# Substitutions in a nanobody against a Geodermatophilaceae endonuclease domain-containing protein

Target: MRLLLHRSDLPTPTAQHRVLDARGRFVAIVDFAWPERRIALEYDGRWHGEPGQFAKDRARLNRLTAAGWRVLFVTAEDMRDPALLLRRIAAALAW

Starting nanobody, numbered sequentially along the chain: QVQLVESGGGLVQAGDSLRLSCAASGRIFGLMDMGWFRQAPGKERERVASIGLDGGIIDYADSVKGRFTISRDNAKRTLYLQMNTLKPEDTAVYYCAALDMVFQEYWGQGTQVTVSS

The two are predicted to dock like this:
């Protein structure tokens, strides 16, 4: 995914970006971000298998959303159509 | 699946106000970012204003800042644009738009706003 974003005409994202809420409290570290637009990408290519991981992931997403971030989870299936993926990211960035 | 219908456009004089409305249908309206875009003849479509799903993140194009106000009423599934101190440069087709959680865009058919000097 990093190479796809780098080779695109999209603005360069920040990797491993620390997201803060309106009070400056830590929310999460996201894989790729455009902080000025509050857009994040997360690559969901692997099963982790940890007990309670689903609940932690849902709570984390809720906090990101409450902080005003748009988060796209990119799957292996999405990577099979990179042109569509890039168009959706470009659309969100134009907002 | 999601339908957006704009209303409130028309012909007005410079300095007048208009209020645009966008009625949205769909189950997940409260989970969508909403926005107003416009396209003047011979120009590219541009963002006018956007508002986050909870109303907390609001952005305006510099050309409308201080004159236009975006708002949403999630209970009524309606997006609004209050346009004050209209200028001839604001003449365009205005589109309501939504962006869902997978970055799919939805667009209305547009409403014409014409500002004569």
């Amino acid at each position: 995914m990093r190479l796809l974003l780098h080779r695109s005409d999209l603005p360069t994202p920040t990797a491993q970006h620390r997201v803060l809420d309106a009070r400056g409290r830590f929310v999460a570290i996201v894989d790729f971000a455009w902080p000025e637009r509050r857009i994040a990408l997360e690559y969901d290519g692997r099963w982790h298998g940890e007990p309670g991981q689903f609940a932690k992931d849902r709570a984390r997403l809720n906090r990101l959303t409450a902080a005003g971030w748009r988060v796209l989870f990119v799957t292996a299936e999405d990577m099979r159509d990179p042109a569509l993926l890039l168009r959706r990211i470009a659309a969100a960035l134009a907002w | 699946q999601v339908q957006l219908v704009e209303s409130g456009g028309g012909l007005v004089q410079a300095g007048d106000s208009l209020r645009l409305s966008c009625a949205a249908s769909g189950r997940i309206f409260g989970l969508m970012d909403m926005g107003w875009f416009r396209q003047a003849p011979g120009k590219e479509r541009e963002r006018v204003a956007s508002i986050g799903l909870d109303g907390g993140i609001i952005d305006y194009a510099d050309s409308v800042k201080g004159r236009f106000t975006i708002s949403r009423d999630n209970a009524k599934r309606t997006l609004y644009l209050q346009m004050n101190t209209l200028k001839p440069e604001d003449t365009a087709v205005y589109y309501c738009a939504a962006l869902d959680m997978v970055f799919q865009e939805y667009w209305g058919q547009g409403t014409q706003v014409t500002v004569s000097s």

All structures and changes in binding here are computed, not measured.

## 1. D33I

D33, in the binder's CDR1, forms a salt bridge with target R70 and packs against R70 and W95. Incorporating D33I is predicted to reduce affinity relative to the starting design, our baseline. The candidate has no reliable pose. Isoleucine cannot pair with arginine's positive charge, so the lost salt bridge is a likely cause.

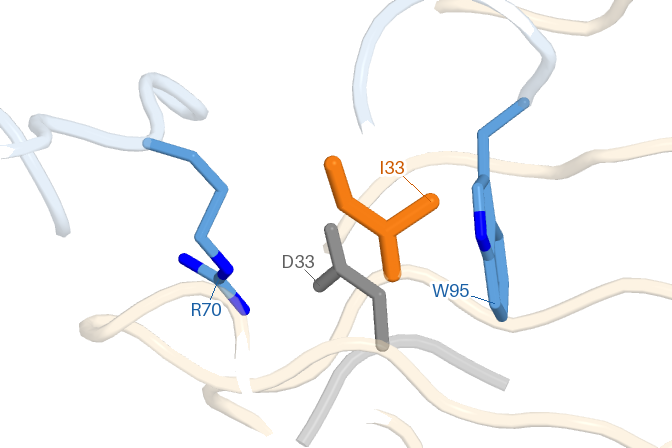
D33I near target R70 and W95, with the old side chain gray, the new one orange and target residues blue. These views use one predicted model apiece and draw its polar contacts as dashes; the description keeps to bonds found in a majority of the models.

## 2. A97H

A97, in CDR3, rests against target W95. The A97H variant is predicted to engage the target far less strongly than the baseline does. No dependable binding mode emerges, perhaps because a histidine ring cannot fit where a methyl group meets the tryptophan.

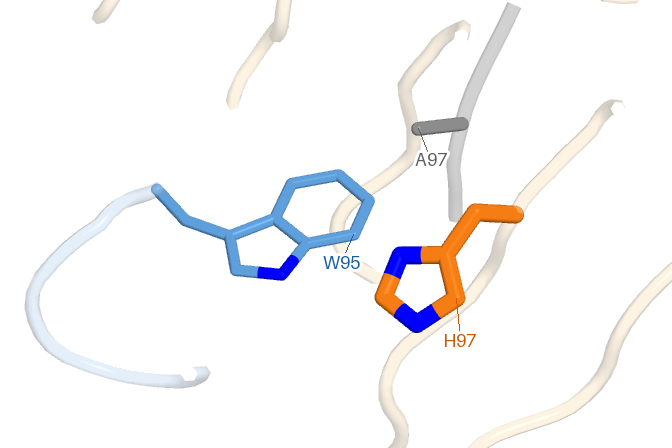
A97H beside target W95.

## 3. D33Y, M101F and F103Q

Binder D33 pairs with target R70. In CDR3, M101 grazes target V71 and L72, while F103 lies against I39, R70, L72, R88 and A92. With D33Y, M101F and F103Q, predicted affinity falls sharply, and the pose becomes uncertain. Losing the salt bridge and putting a polar amide on a largely hydrophobic patch could both hurt, but the effects cannot be separated.

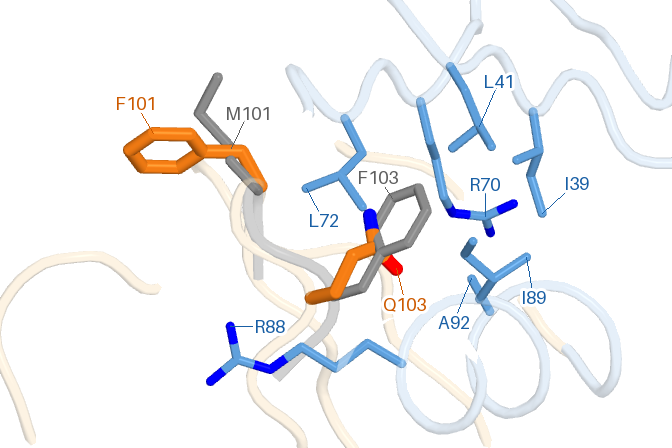
F103Q and M101F, laid onto the baseline pose, with target residues including I39, L72 and A92.

## 4. V102P

CDR3 residue V102, which lightly touches target L72 and R88, is changed by V102P. What follows for predicted binding is severe impairment. The model cannot place this candidate with confidence. Proline restricts the backbone and removes its amide hydrogen, which may distort the loop carrying binder F103.

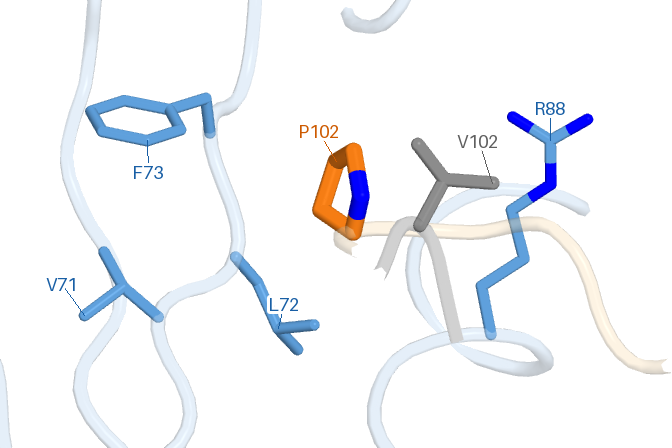
V102P near target V71, L72, F73 and R88.

## 5. D59I

D59, in CDR2, makes no lasting contact with the target. Note that D59I is expected to weaken the complex greatly. No trustworthy pose results, and the contacts do not explain the loss.

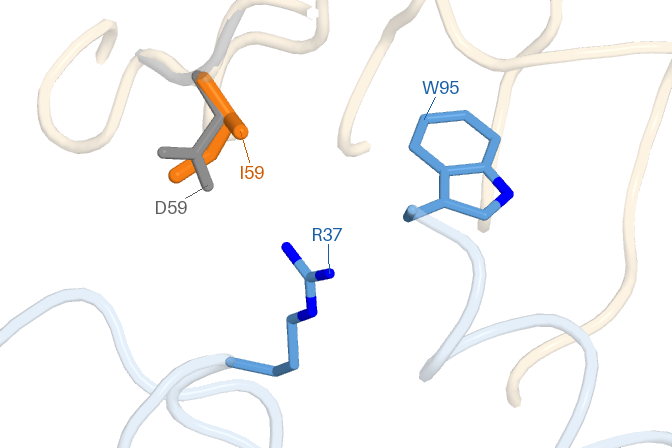
D59I, laid onto the baseline pose, with target R37 and W95.

## 6. A98R

A98, in CDR3, only brushes target W95. Incorporating A98R is predicted to reduce affinity steeply. The candidate's placement is unresolved. A long, charged side chain may be hard to accommodate at the base of this loop.

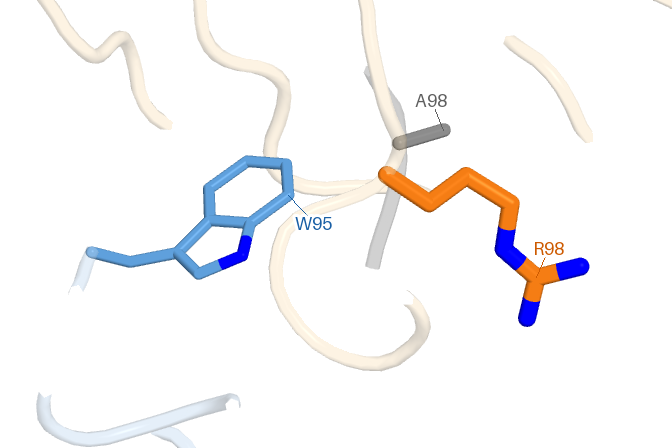
A98R, laid onto the baseline pose, near target W95.

## 7. M32Y

M32, in CDR1, has no stable contact with the target. The M32Y variant is predicted to engage the target more strongly than the baseline does.

Y32 packs against target R70 and V71 and hydrogen bonds to the V71 backbone. Elsewhere, binder S50 gains contact with target W95. Tyrosine seems to suit this strand because it offers both a flat packing surface and a hydroxyl able to meet exposed backbone. M32Y joins the baseline.

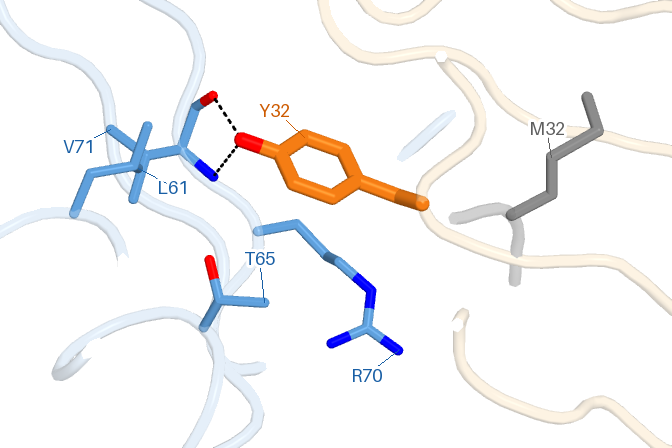
M32Y with target L61, T65, R70 and V71.

## 8. Y32W, D33M and L99F

Binder Y32 contacts target R70 and V71, D33 pairs with R70, and CDR3 residue L99 sits against target A92 and W95. With Y32W, D33M and L99F, predicted affinity drops far below the baseline. No convincing pose is found. The larger rings may crowd the interface, and the salt bridge is again removed, but no single substitution can be blamed.

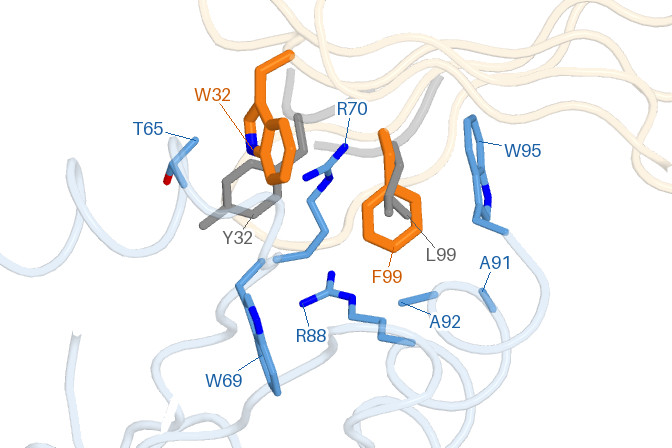
L99F and Y32W, laid onto the baseline pose, with target residues including R70, A92 and W95.

## 9. E105H

E105, in CDR3, packs against target A91 and hydrogen bonds to W95. The binder is changed by E105H, and what follows is a large predicted impairment. The binding mode is left in doubt. Histidine is shorter and lacks the negative charge, so it probably cannot reproduce glutamate's hydrogen bond.

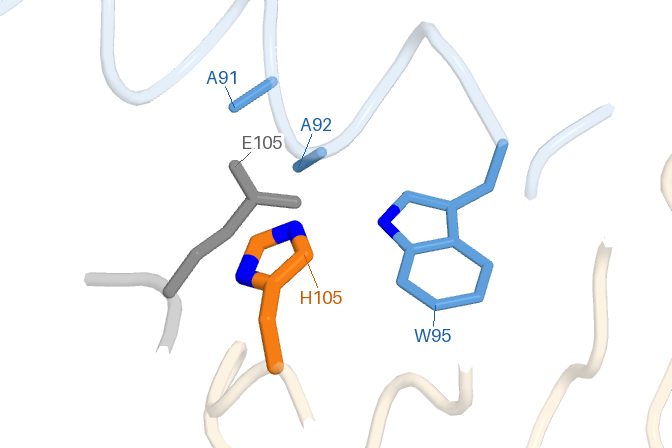
E105H near target A91, A92 and W95.

## 10. D33K, I57K and F103V

Binder D33 pairs with target R70, CDR2 residue I57 touches target G68, and F103 covers the patch around target L72. Together, D33K, I57K and F103V are expected to weaken the complex substantially. The candidate cannot be positioned reliably. Lysine at 33 would face a like charge, and valine would cover less of the patch, though each substitution's share is unknown.

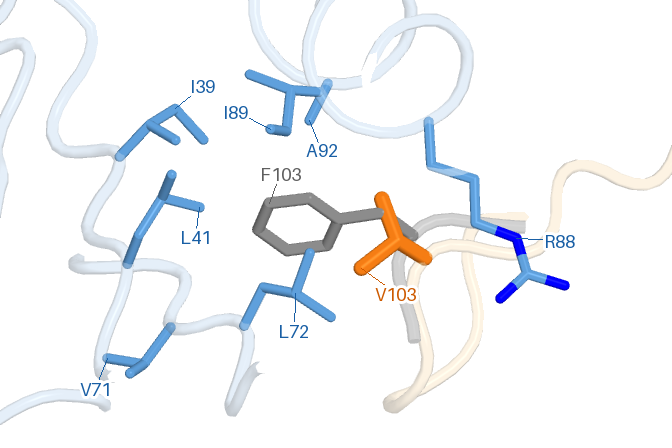
F103V, laid onto the baseline pose, with target residues including I39, L72 and A92.

## 11. Y32Q

Binder Y32 packs against target R70 and V71 and bonds to the V71 backbone. Incorporating Y32Q is predicted to reduce affinity greatly.

Q32 keeps the hydrogen bond and the R70 contact, but the packing against V71 disappears, as does binder S50's contact with target W95. The hydrogen bond alone is apparently insufficient, which suggests that the ring supplies much of tyrosine's benefit.

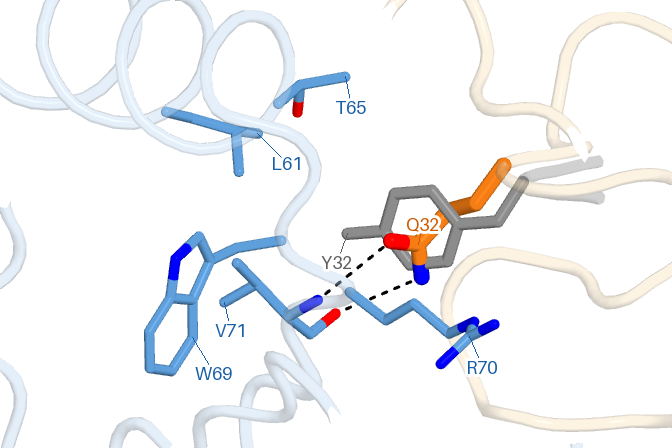
Y32Q with target residues including R70 and V71.

## 12. G52D, A98V and F103L

G52, in CDR2, has no persistent target contact, A98 skims target W95, and F103 covers the hydrophobic patch. The variant with G52D, A98V and F103L is predicted to engage the target much more weakly than the baseline does. Its pose is uncertain. Leucine may be a poor stand-in for the broad phenyl ring, but either accompanying substitution could also be responsible.

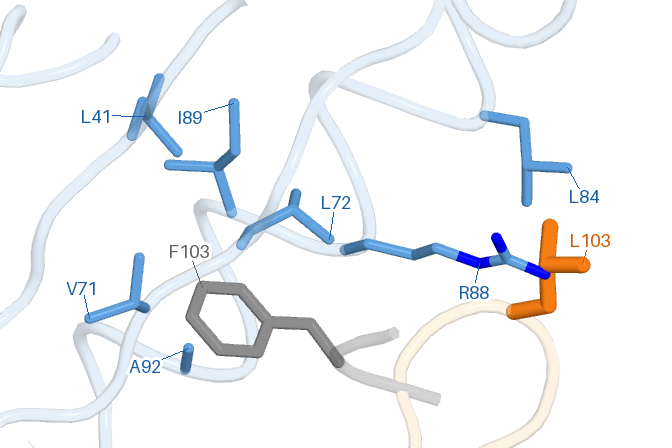
F103L, laid onto the baseline pose, with target residues including L72, R88 and A92.

## 13. V102R

Binder V102 makes only glancing contact with target L72 and R88. With V102R, the predicted affinity of the binder for the target rises.

R102 packs against target L72, hydrogen bonds to the F73 backbone and forms a salt bridge with D78. These gains appear to outweigh the nearby positive charge of target R88. Unlike proline, arginine offers reach and a charged tip without constraining the backbone. V102R is carried forward alongside M32Y.

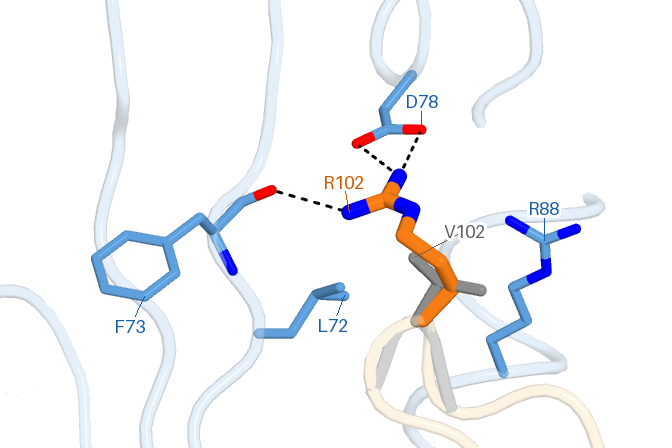
V102R with target L72, F73, D78 and R88.

## 14. L99M

Binder L99, which lies against target A92 and W95, is changed by L99M. What follows for predicted binding is essentially no net effect. M99 keeps those contacts and also reaches target A91. The similarly sized hydrophobic side chains seem interchangeable here, and the baseline retains leucine.

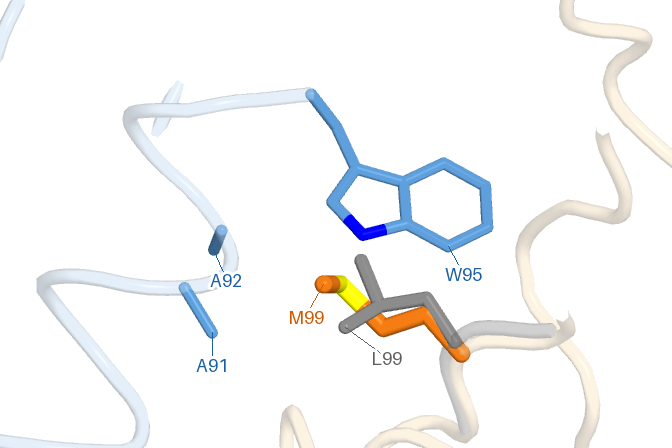
L99M with target A91, A92 and W95.

## 15. S50R, G52M and L99M

In CDR2, S50 touches target W95 and G52 now just grazes target R70, while L99 in CDR3 contacts target A92 and W95. Together, S50R, G52M and L99M are expected to strengthen the complex.

R50 packs against target W95, despite sitting near the like charge of target R37. M52 packs against target G68 and R70, M99 keeps leucine's contacts, and binder Y32 gains a backbone hydrogen bond to R70. Because L99M alone is neutral, the gain probably comes from CDR2, where longer side chains may fill unused space, though neither of those substitutions is tested alone. All three enter the baseline.

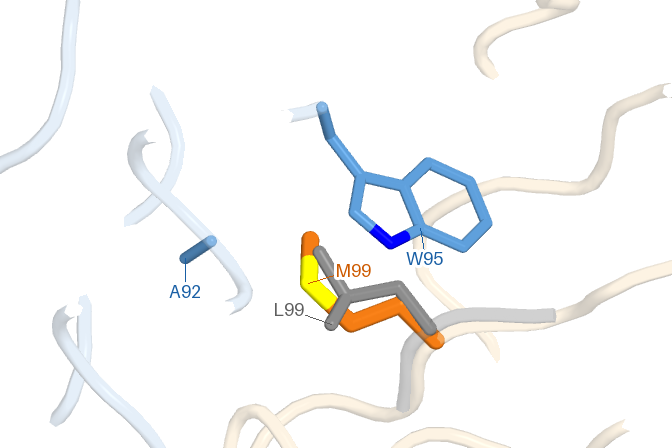
L99M with target A92 and W95.

## 16. G55A

G55, in CDR2, makes no consistent target contact. Incorporating G55A is predicted to leave affinity about the same. The added methyl only grazes target T65, probably too lightly to matter, so the baseline keeps glycine.

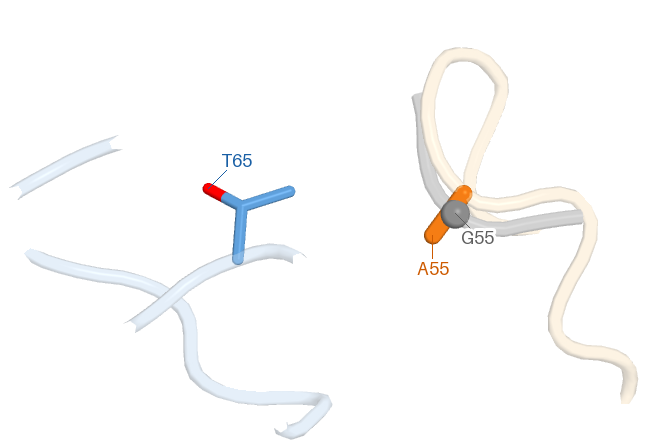
G55A near target T65.

## The resulting design

The best design is candidate 15, carrying M32Y, S50R, G52M, L99M and V102R. It has a confidently modelled interface and is predicted to bind far better than the starting nanobody.

Final sequence: QVQLVESGGGLVQAGDSLRLSCAASGRIFGLYDMGWFRQAPGKERERVARIMLDGGIIDYADSVKGRFTISRDNAKRTLYLQMNTLKPEDTAVYYCAAMDMRFQEYWGQGTQVTVSS

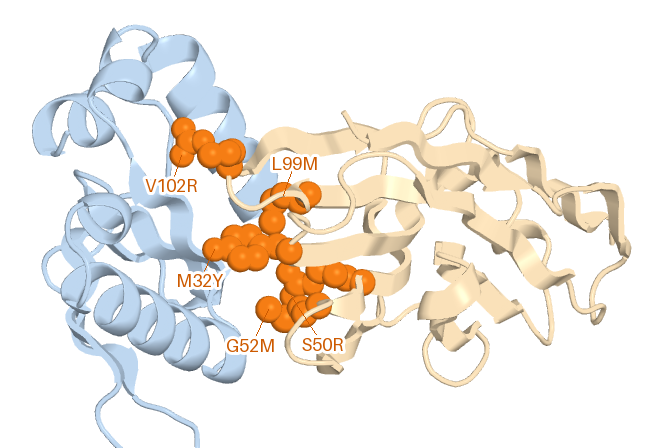
The final complex, with the target pale blue, the binder pale orange and side chains that differ from the start as orange spheres.

## What this target wants

The predictions favor a binder that grips the target's R70–F73 strand and surrounds W95. Along the strand, they favor tyrosine at binder position 32 for packing and backbone hydrogen bonding, aspartate at 33 to pair with target R70, and arginine at 102 to reach target F73 and D78. In the final model, binder D54 also pairs with R70, and M52 packs against it. Phenylalanine at 103 covers the patch around target I39, L72 and A92, though it is only ever replaced in combination with other substitutions.

Around target W95, the predictions favor small alanines at binder positions 97 and 98, leucine or methionine at 99, and glutamate at 105, with binder F37 and R50 adding packing. They disfavor removing the charge at 33 or 105, adding bulk at 97 or 98, glutamine at 32, proline at 102 and, for unclear reasons, isoleucine at 59. The predicted gains come from candidates that extend side chains making little or no contact while preserving the established anchors.